Student: The target is a TF-B3 domain-containing protein from Saliceae.

Target sequence: MYRRPIFTKILSRTDVKHRMTIPMESFNVFQIPQGKHSKRFVFIDMIDTGRPWSFRCSTRKKDVYPKPVFSSGWIKYVRRKGLREGDQVSFFFVEKDGEEGLRFGVQAQKKLRLLGKDCWTTPF

Starting nanobody: QLQLVESGGGLVQAGGSMRLSCAASRNIDGASMGWHRQAPGKQRELVAKILFESTKYADSVKGRFTISRDNTKNTVYLQMNSLKVEDTAVYYCAATAASDLKTYWGQGTQVTVSS

The predicted pose of the binder on its target:
């Protein structure tokens, strides 16, 4: 399995309560059709063996600089994974067996404090 | 959807060079781009693939062919050097976009290598 990071983010309070802001440098990989302000994208769960998640990526109307978010579907993922402020989420391109097609993937890690330093759980 | 248009094919003598181009109708930053070829009576085979900085080549073309991309022009290239008669085929551009969950294909361009 080939995978390539798109971005990793430490979740803010807003990210876990309402919607997750997408880093602007990563926005262009979530291609919304010309003239539209949102589109649903499918993300495989990197840990729960190909379980699909669907997040709507939306931009704010009339912004000179778009502020992209994952909105619809995102909080369901947060609740299912038990994510809180300070936890981490990582997004990927995924290509299985080299030839089967390119997908998006998602995984999460909880923040831990171990031996006086912050670290992350194994992904779940 | 995503349209792909190949160009640059034609007739070339063995040992020569040729550059194929593939123009995409939209942004290809989030796509795996590739070249495949099909010779008469044979199955289509992968020639080269590029996803961001990662490239992959068929063993038969390693060291002779180079895939590259220019995202500002939404274009993928295949530089073919030291061409052999065995390289004669129709060459197809392919794109796999995660946003759309499918592979798009061009119409193909003929490359003919004469001895």
């Amino acid at each position: 399995m080939y995978r390539r990071p798109i971005f990793t983010k430490i979740l803010s309070r807003t990210d876990v309560k309402h919607r997750m802001t997408i880093p602007m440098e990563s926005f262009n990989v979530f291609q919304i059709p010309q003239g539209k302000h949102s589109k649903r994208f499918v993300f495989i769960d990197m840990i729960d063996t190909g379980r699909p998640w669907s997040f709507r990526c939306s931009t704010r109307k009339k912004d000179v600089y778009p502020k992209p978010v994952f909105s619809s579907g995102w909080i369901k993922y947060v609740r299912r994974k038990g994510l809180r402020e300070g936890d981490q989420v990582s997004f990927f391109f995924v290509e299985k067996d080299g030839e089967e097609g390119l997908r998006f993937g998602v995984q999460a890690q909880k923040k831990l404090r171990l031996l006086g330093k912050d670290c992350w759980t194994t992904p779940f | 959807q995503l349209q792909l248009v190949e160009s640059g094919g034609g007739l070339v003598q063995a040992g020569g060079s040729m550059r194929l181009s593939c123009a995409a109708s939209r942004n290809i930053d989030g796509a795996s781009m590739g070249w495949h070829r099909q010779a008469p009576g044979k199955q289509r085979e992968l020639v080269a693939k590029i996803l961001f900085e990662s490239t992959k080549y068929a063993d038969s073309v390693k060291g002779r062919f180079t895939i590259s991309r220019d995202n500002t022009k939404n274009t993928v290239y295949l530089q073919m050097n030291s061409l052999k008669v065995e390289d004669t085929a129709v060459y197809y551009c392919a794109a796999t976009a995660a946003s759309d969950l499918k592979t798009y294909w061009g119409q193909g361009t003929q490359v003919t290598v004469s001895s």

Tutor: Every structure and binding effect here is a model prediction, not an experimental finding.

Student: The first round changes the binder's CDR1 with R26H, numbering each chain sequentially. What happens?

Tutor: Predicted binding is weaker. R26 hydrogen-bonds to target Q31, and the shorter histidine may not reach it, though the variant cannot be placed reliably enough to tell. The starting design remains the running best.

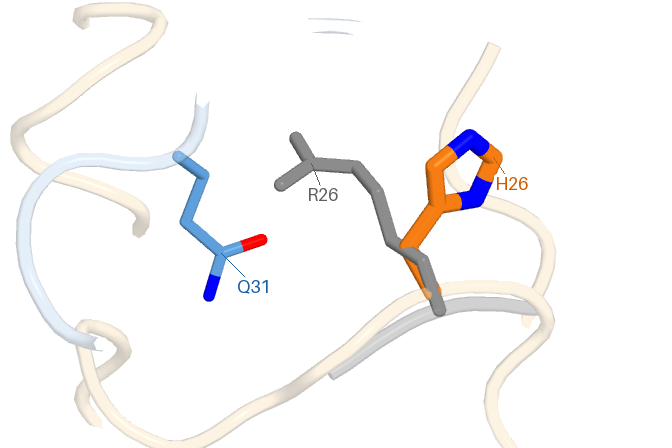
R26H beside target Q31, with the old side chain gray, the new one orange and target residues blue. Here and below, any dashes link polar atoms that lie close in one sampled model; the text goes by what most predictions agree on, which may be fewer bonds.

Student: What about S32L/S99A, in CDR1 and CDR3?

Tutor: The pair is predicted to weaken binding greatly and is dropped. Binder S32 only grazes target E95 and L102. Binder S99 hydrogen-bonds to the backbone of target V29 and Q31, rests against Q31 and F41, and bonds to K39 through its own backbone. Alanine lacks the hydroxyl, a plausible cost, but the variant's placement is uncertain and this round cannot separate the changes.

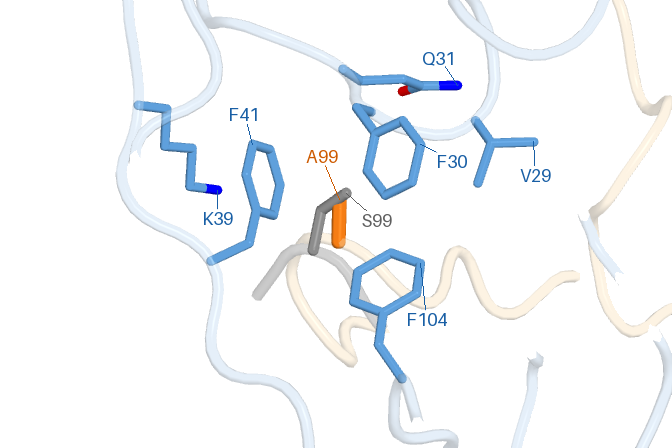
S99A among target V29, F30, Q31, K39, F41 and F104.

Student: How does A98W fare in CDR3?

Tutor: Predicted binding is far weaker, so alanine stays. Its methyl group nestles among target F93, L102, R103 and F104. That largely hydrophobic patch probably has no room for tryptophan, although there is no dependable structure to confirm it.

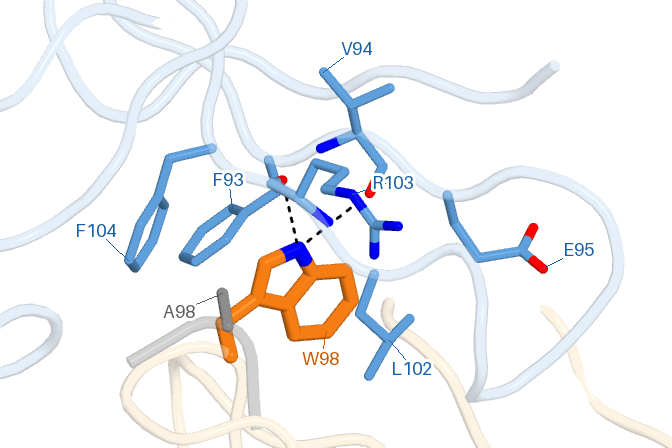
A98W with target F93, V94, E95, L102, R103 and F104.

Student: And going smaller, with A98G?

Tutor: This too is predicted to weaken binding greatly, and it is discarded. How the variant sits is unclear, but glycine removes the methyl group that meets the patch and may also loosen the loop.

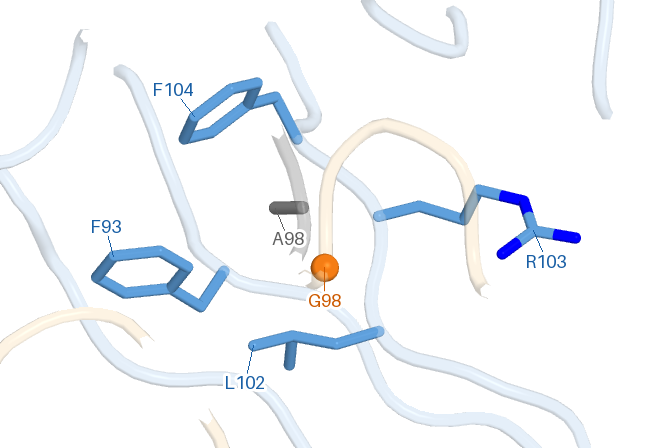
A98G laid onto the earlier design's pose, with target F93, L102, R103 and F104.

Student: What does S99E do next door?

Tutor: It makes predicted binding much weaker, and serine stays. The new contacts are uncertain. Serine's short hydroxyl side chain reaches the target backbone at V29 and Q31, where a longer, negatively charged one probably cannot keep the same geometry.

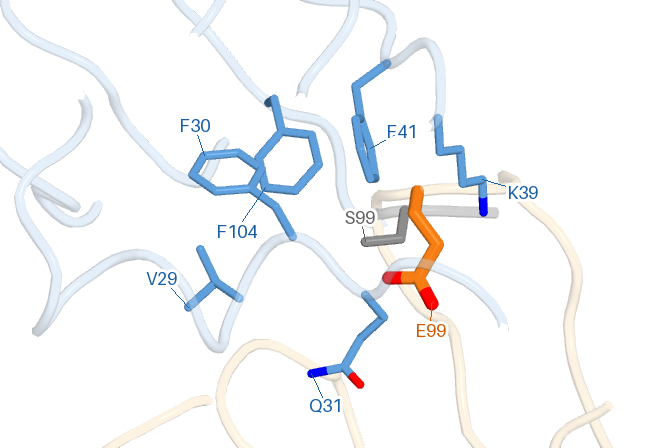
S99E with target V29, F30, Q31, K39, F41 and F104.

Student: Back at binder position 98, what about A98V?

Tutor: Predicted binding is again far weaker, leaving the starting design as the running best. No reliable arrangement emerges. Valine is hydrophobic like the surface around target F93, L102 and F104, so I infer that its extra bulk or its branching is the trouble.

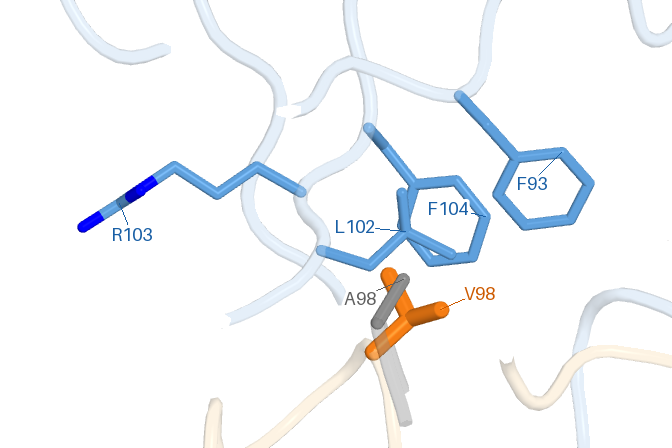
A98V beside target F93, L102, R103 and F104.

Student: What comes of K49G in CDR2?

Tutor: It is predicted to weaken binding and is not kept. Binder K49 forms a salt bridge with target E95, whereas glycine makes no lasting contact. Binder S32 gains packing against target L102, but binder N27 loses its backbone hydrogen bond to target Q31, and binder D29 lets go of target N28. The cost may therefore extend beyond the missing charge pair.

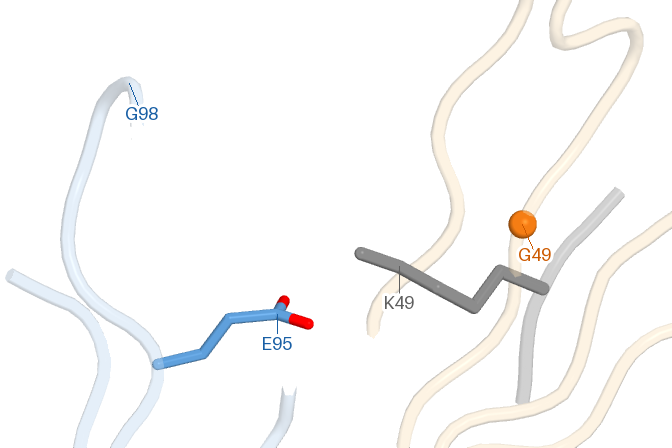
K49G with target E95 and G98.

Student: How about R26K, which keeps the positive charge?

Tutor: Predicted binding is weaker, so arginine stays. Lysine does not hold the hydrogen bond to target Q31, and binder N27 and D29 again lose their contacts. Together with R26H, this suggests that arginine's reach and hydrogen-bonding group matter beyond charge alone.

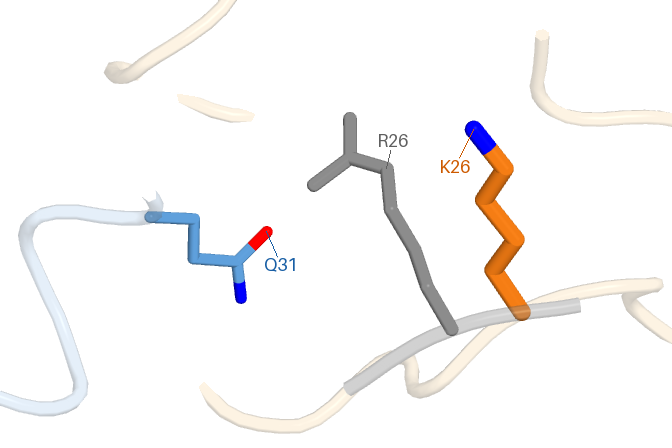
R26K next to target Q31.

Student: What happens with S32L/T96S, in CDR1 and CDR3?

Tutor: Predicted binding is stronger, and this becomes the running best. Binder L32 packs against target E95 and L102, which serine only brushes. Binder T96 leans on target L102, while S96 hydrogen-bonds to that residue's backbone and lies against target G101. Binder D29 loses its packing against target N28.

Either change could supply the gain. Since L32 is tolerated here, S99A looks the likelier cause of the earlier loss with S32L/S99A.

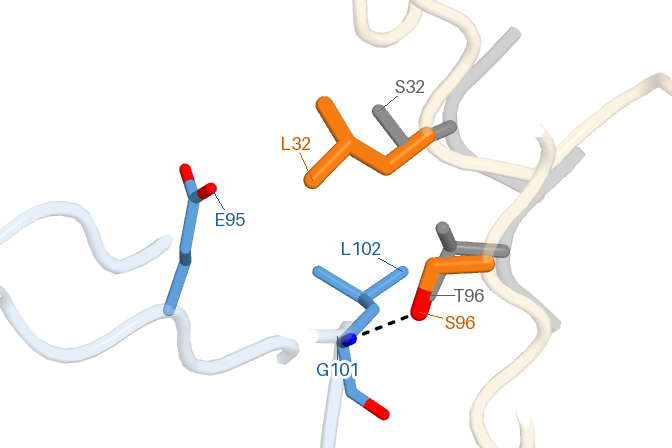
S32L/T96S with target E95, G101 and L102.

Student: On that new background, what does G30Y do in CDR1?

Tutor: It is predicted to strengthen binding and joins the running best. Glycine has only glancing contact with target F93 and L102. Tyrosine lies against N28 and V29 in a target helix and F93 in a strand, so its broad ring probably fills space that glycine leaves empty.

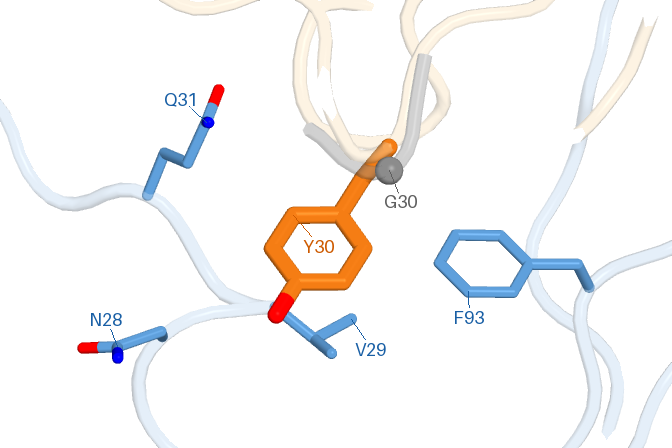
G30Y among target N28, V29, Q31 and F93.

Student: And D29Y/S96I, in CDR1 and CDR3?

Tutor: Predicted binding is far weaker, and neither change is kept. Binder position 29 has no persistent contact in this background, as either residue. Binder I96 touches target E100, G101 and L102 but loses serine's hydrogen bond to the L102 backbone. Replacing a small polar side chain with a bulky branched one is the likelier cause, though D29Y cannot be cleared.

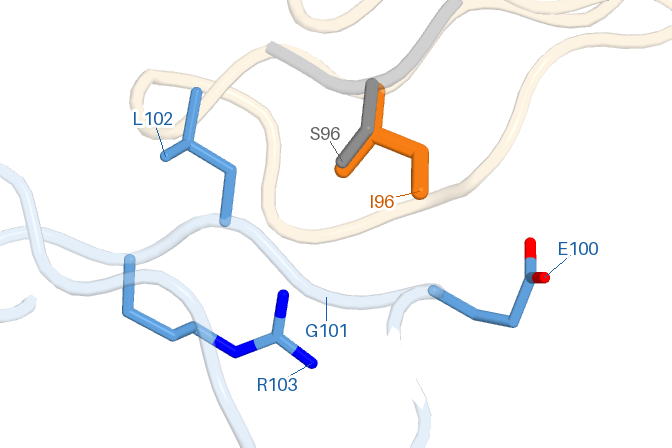
S96I with target E100, G101, L102 and R103.

Student: What is the result of S99L?

Tutor: Much weaker predicted binding, so the running best stands. Leucine packs against target Q31, F41 and F104, but the hydrogen bonds to V29, Q31 and K39 disappear, and binder A98 loses contact with target F93. Hydrophobic packing apparently cannot replace those bonds. A need for a small hydroxyl side chain also fits the alanine and glutamate rounds.

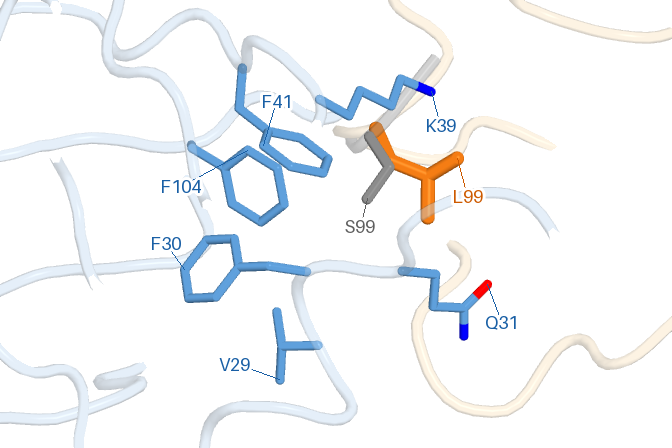
S99L among target V29, F30, Q31, K39, F41 and F104.

Student: How does S54R in CDR2 turn out?

Tutor: It is predicted to strengthen binding and is carried forward. Serine scarcely reaches target Y2, while arginine lies against it and forms a salt bridge with target E95, already a partner of binder K49. A long, positive side chain seems to suit this aromatic and acidic pair. The gain comes even though binder A98 loses its contact with target F93.

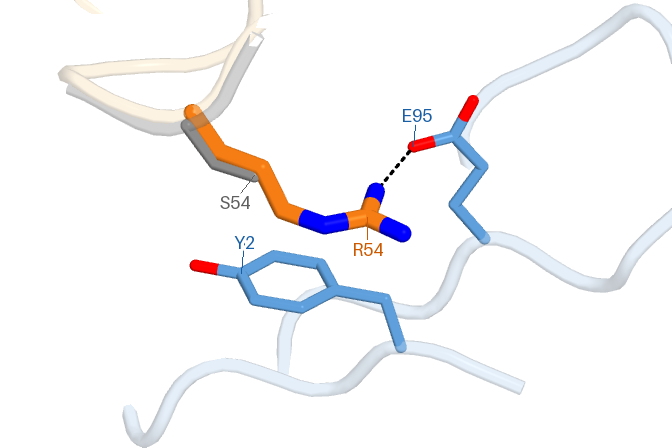
S54R beside target Y2 and E95.

Student: In the same loop, what about L51Q?

Tutor: Predicted binding is weaker, and leucine stays. Binder L51 packs against target Y2 and L102. Glutamine keeps the L102 contact and hydrogen-bonds to its backbone, but leaves Y2.

The neighbors also shift. Binder K49 loses its salt bridge, and binder L32 trades target E95 and L102 for target E100. Binder N27 gains a hydrogen bond to target Q31, and binder F52 reaches target L102, but these additions apparently do not repay the losses.

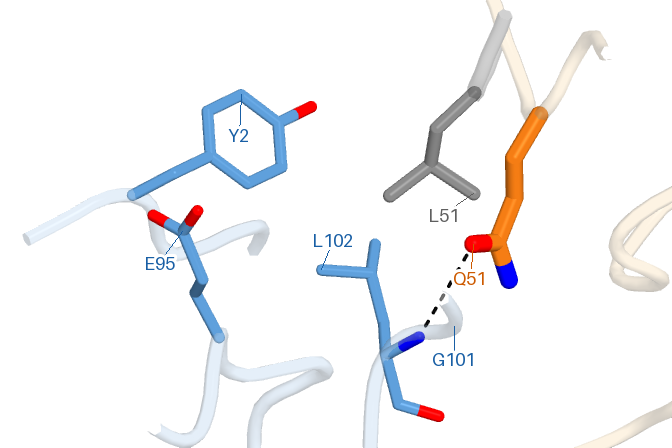
L51Q with target Y2, E95, G101 and L102.

Student: What does I28V/Y30G do in CDR1?

Tutor: The pair is predicted to weaken binding and is set aside. Neither isoleucine nor valine at binder position 28 holds a target contact. Returning to G30 removes the ring from target N28, V29 and F93. That fits the earlier gain from G30Y alone, although I28V might also affect the loop.

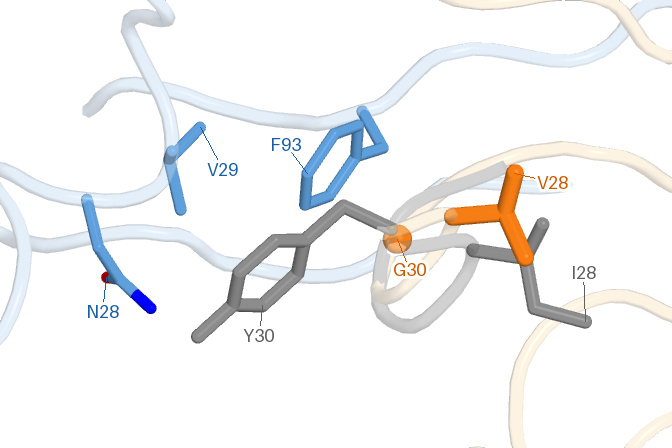
I28V/Y30G with target N28, V29 and F93.

Student: And E53D, in CDR2?

Tutor: Predicted binding is about the same, so the running best keeps E53. Both acids form a salt bridge with target R4, suggesting that this pairing tolerates a shorter side chain.

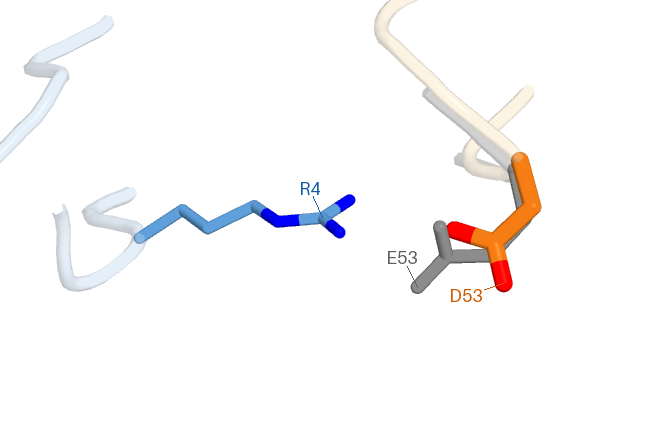
E53D next to target R4.

Student: How does Y30T/A98H fare, in CDR1 and CDR3?

Tutor: Predicted binding is far weaker, and both changes are dropped. The variant has no trustworthy placement. Threonine removes the ring that covers target N28, V29 and F93, while histidine puts a ring where alanine fits against target L102, R103 and F104. Earlier rounds make both suspect, but their shares are unknown.

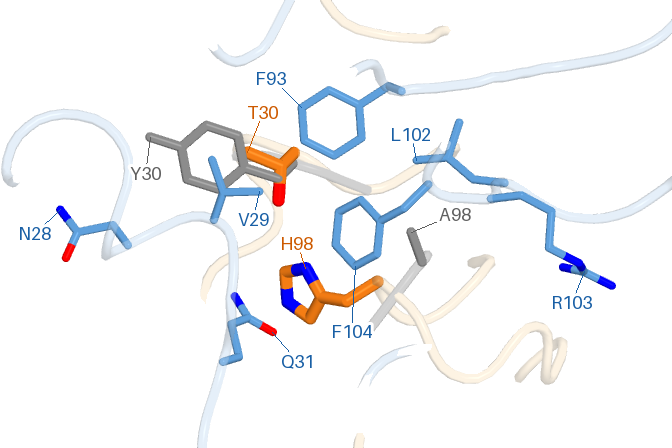
Y30T/A98H laid onto the earlier design's pose, with target N28, V29, F93, L102, R103 and F104.

Student: What about D100E in the binder's CDR3?

Tutor: It leaves predicted binding essentially unchanged, and D100 stays. Either acid forms a salt bridge with target K39. Binder A98 regains its contact with target F93 while binder R26 loses its hydrogen bond to target Q31, shifts that may offset each other.

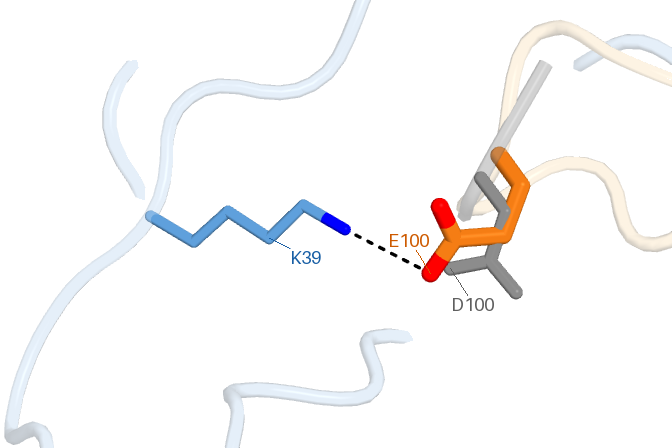
D100E beside target K39.

Student: Which design is best overall?

Tutor: The one carrying G30Y/S32L/S54R/T96S. Its predicted binding is far stronger than the starting design's, and its interface is modelled with confidence.

Final sequence: QLQLVESGGGLVQAGGSMRLSCAASRNIDYALMGWHRQAPGKQRELVAKILFERTKYADSVKGRFTISRDNTKNTVYLQMNSLKVEDTAVYYCAASAASDLKTYWGQGTQVTVSS

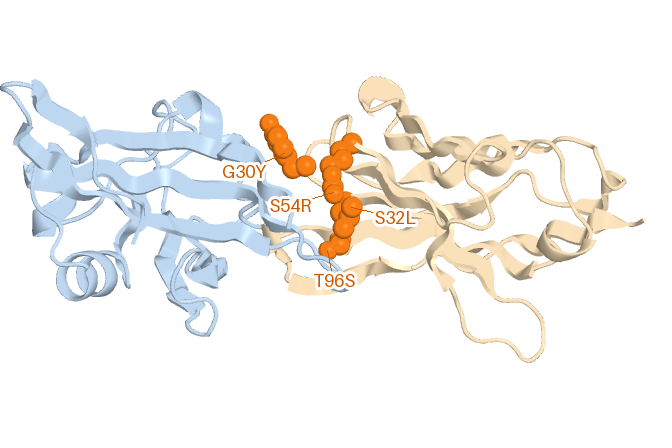
The whole final complex, with the target pale blue, the binder pale orange and side chains that differ from the start as orange spheres.

Student: What does this target want from a binder?

Tutor: In CDR3, the predictions favor small side chains: A98 against target L102, R103 and F104, S99 bonding to the target backbone at V29 and Q31, and S96 to that of L102. Binder L101 packs against target V42 and R103, but is untested.

In the other loops, they favor aromatic or hydrophobic packing: Y30 over target N28, V29 and F93, L51 against target Y2 and L102, and L32 against target E95 and L102. The benefit of L32 and S96 is seen only together. Binder F52, also untested, meets target R4 and F93.

They also favor complementary charges, with K49 and R54 facing target E95, and either acid at binder positions 53 and 100 facing target R4 and K39. Arginine is preferred at binder position 26 for target Q31.

Above all, the predictions argue against resizing binder A98 or replacing S99. They also disfavor stripping the side chain from K49 or Y30, or exchanging L51 for polar glutamine.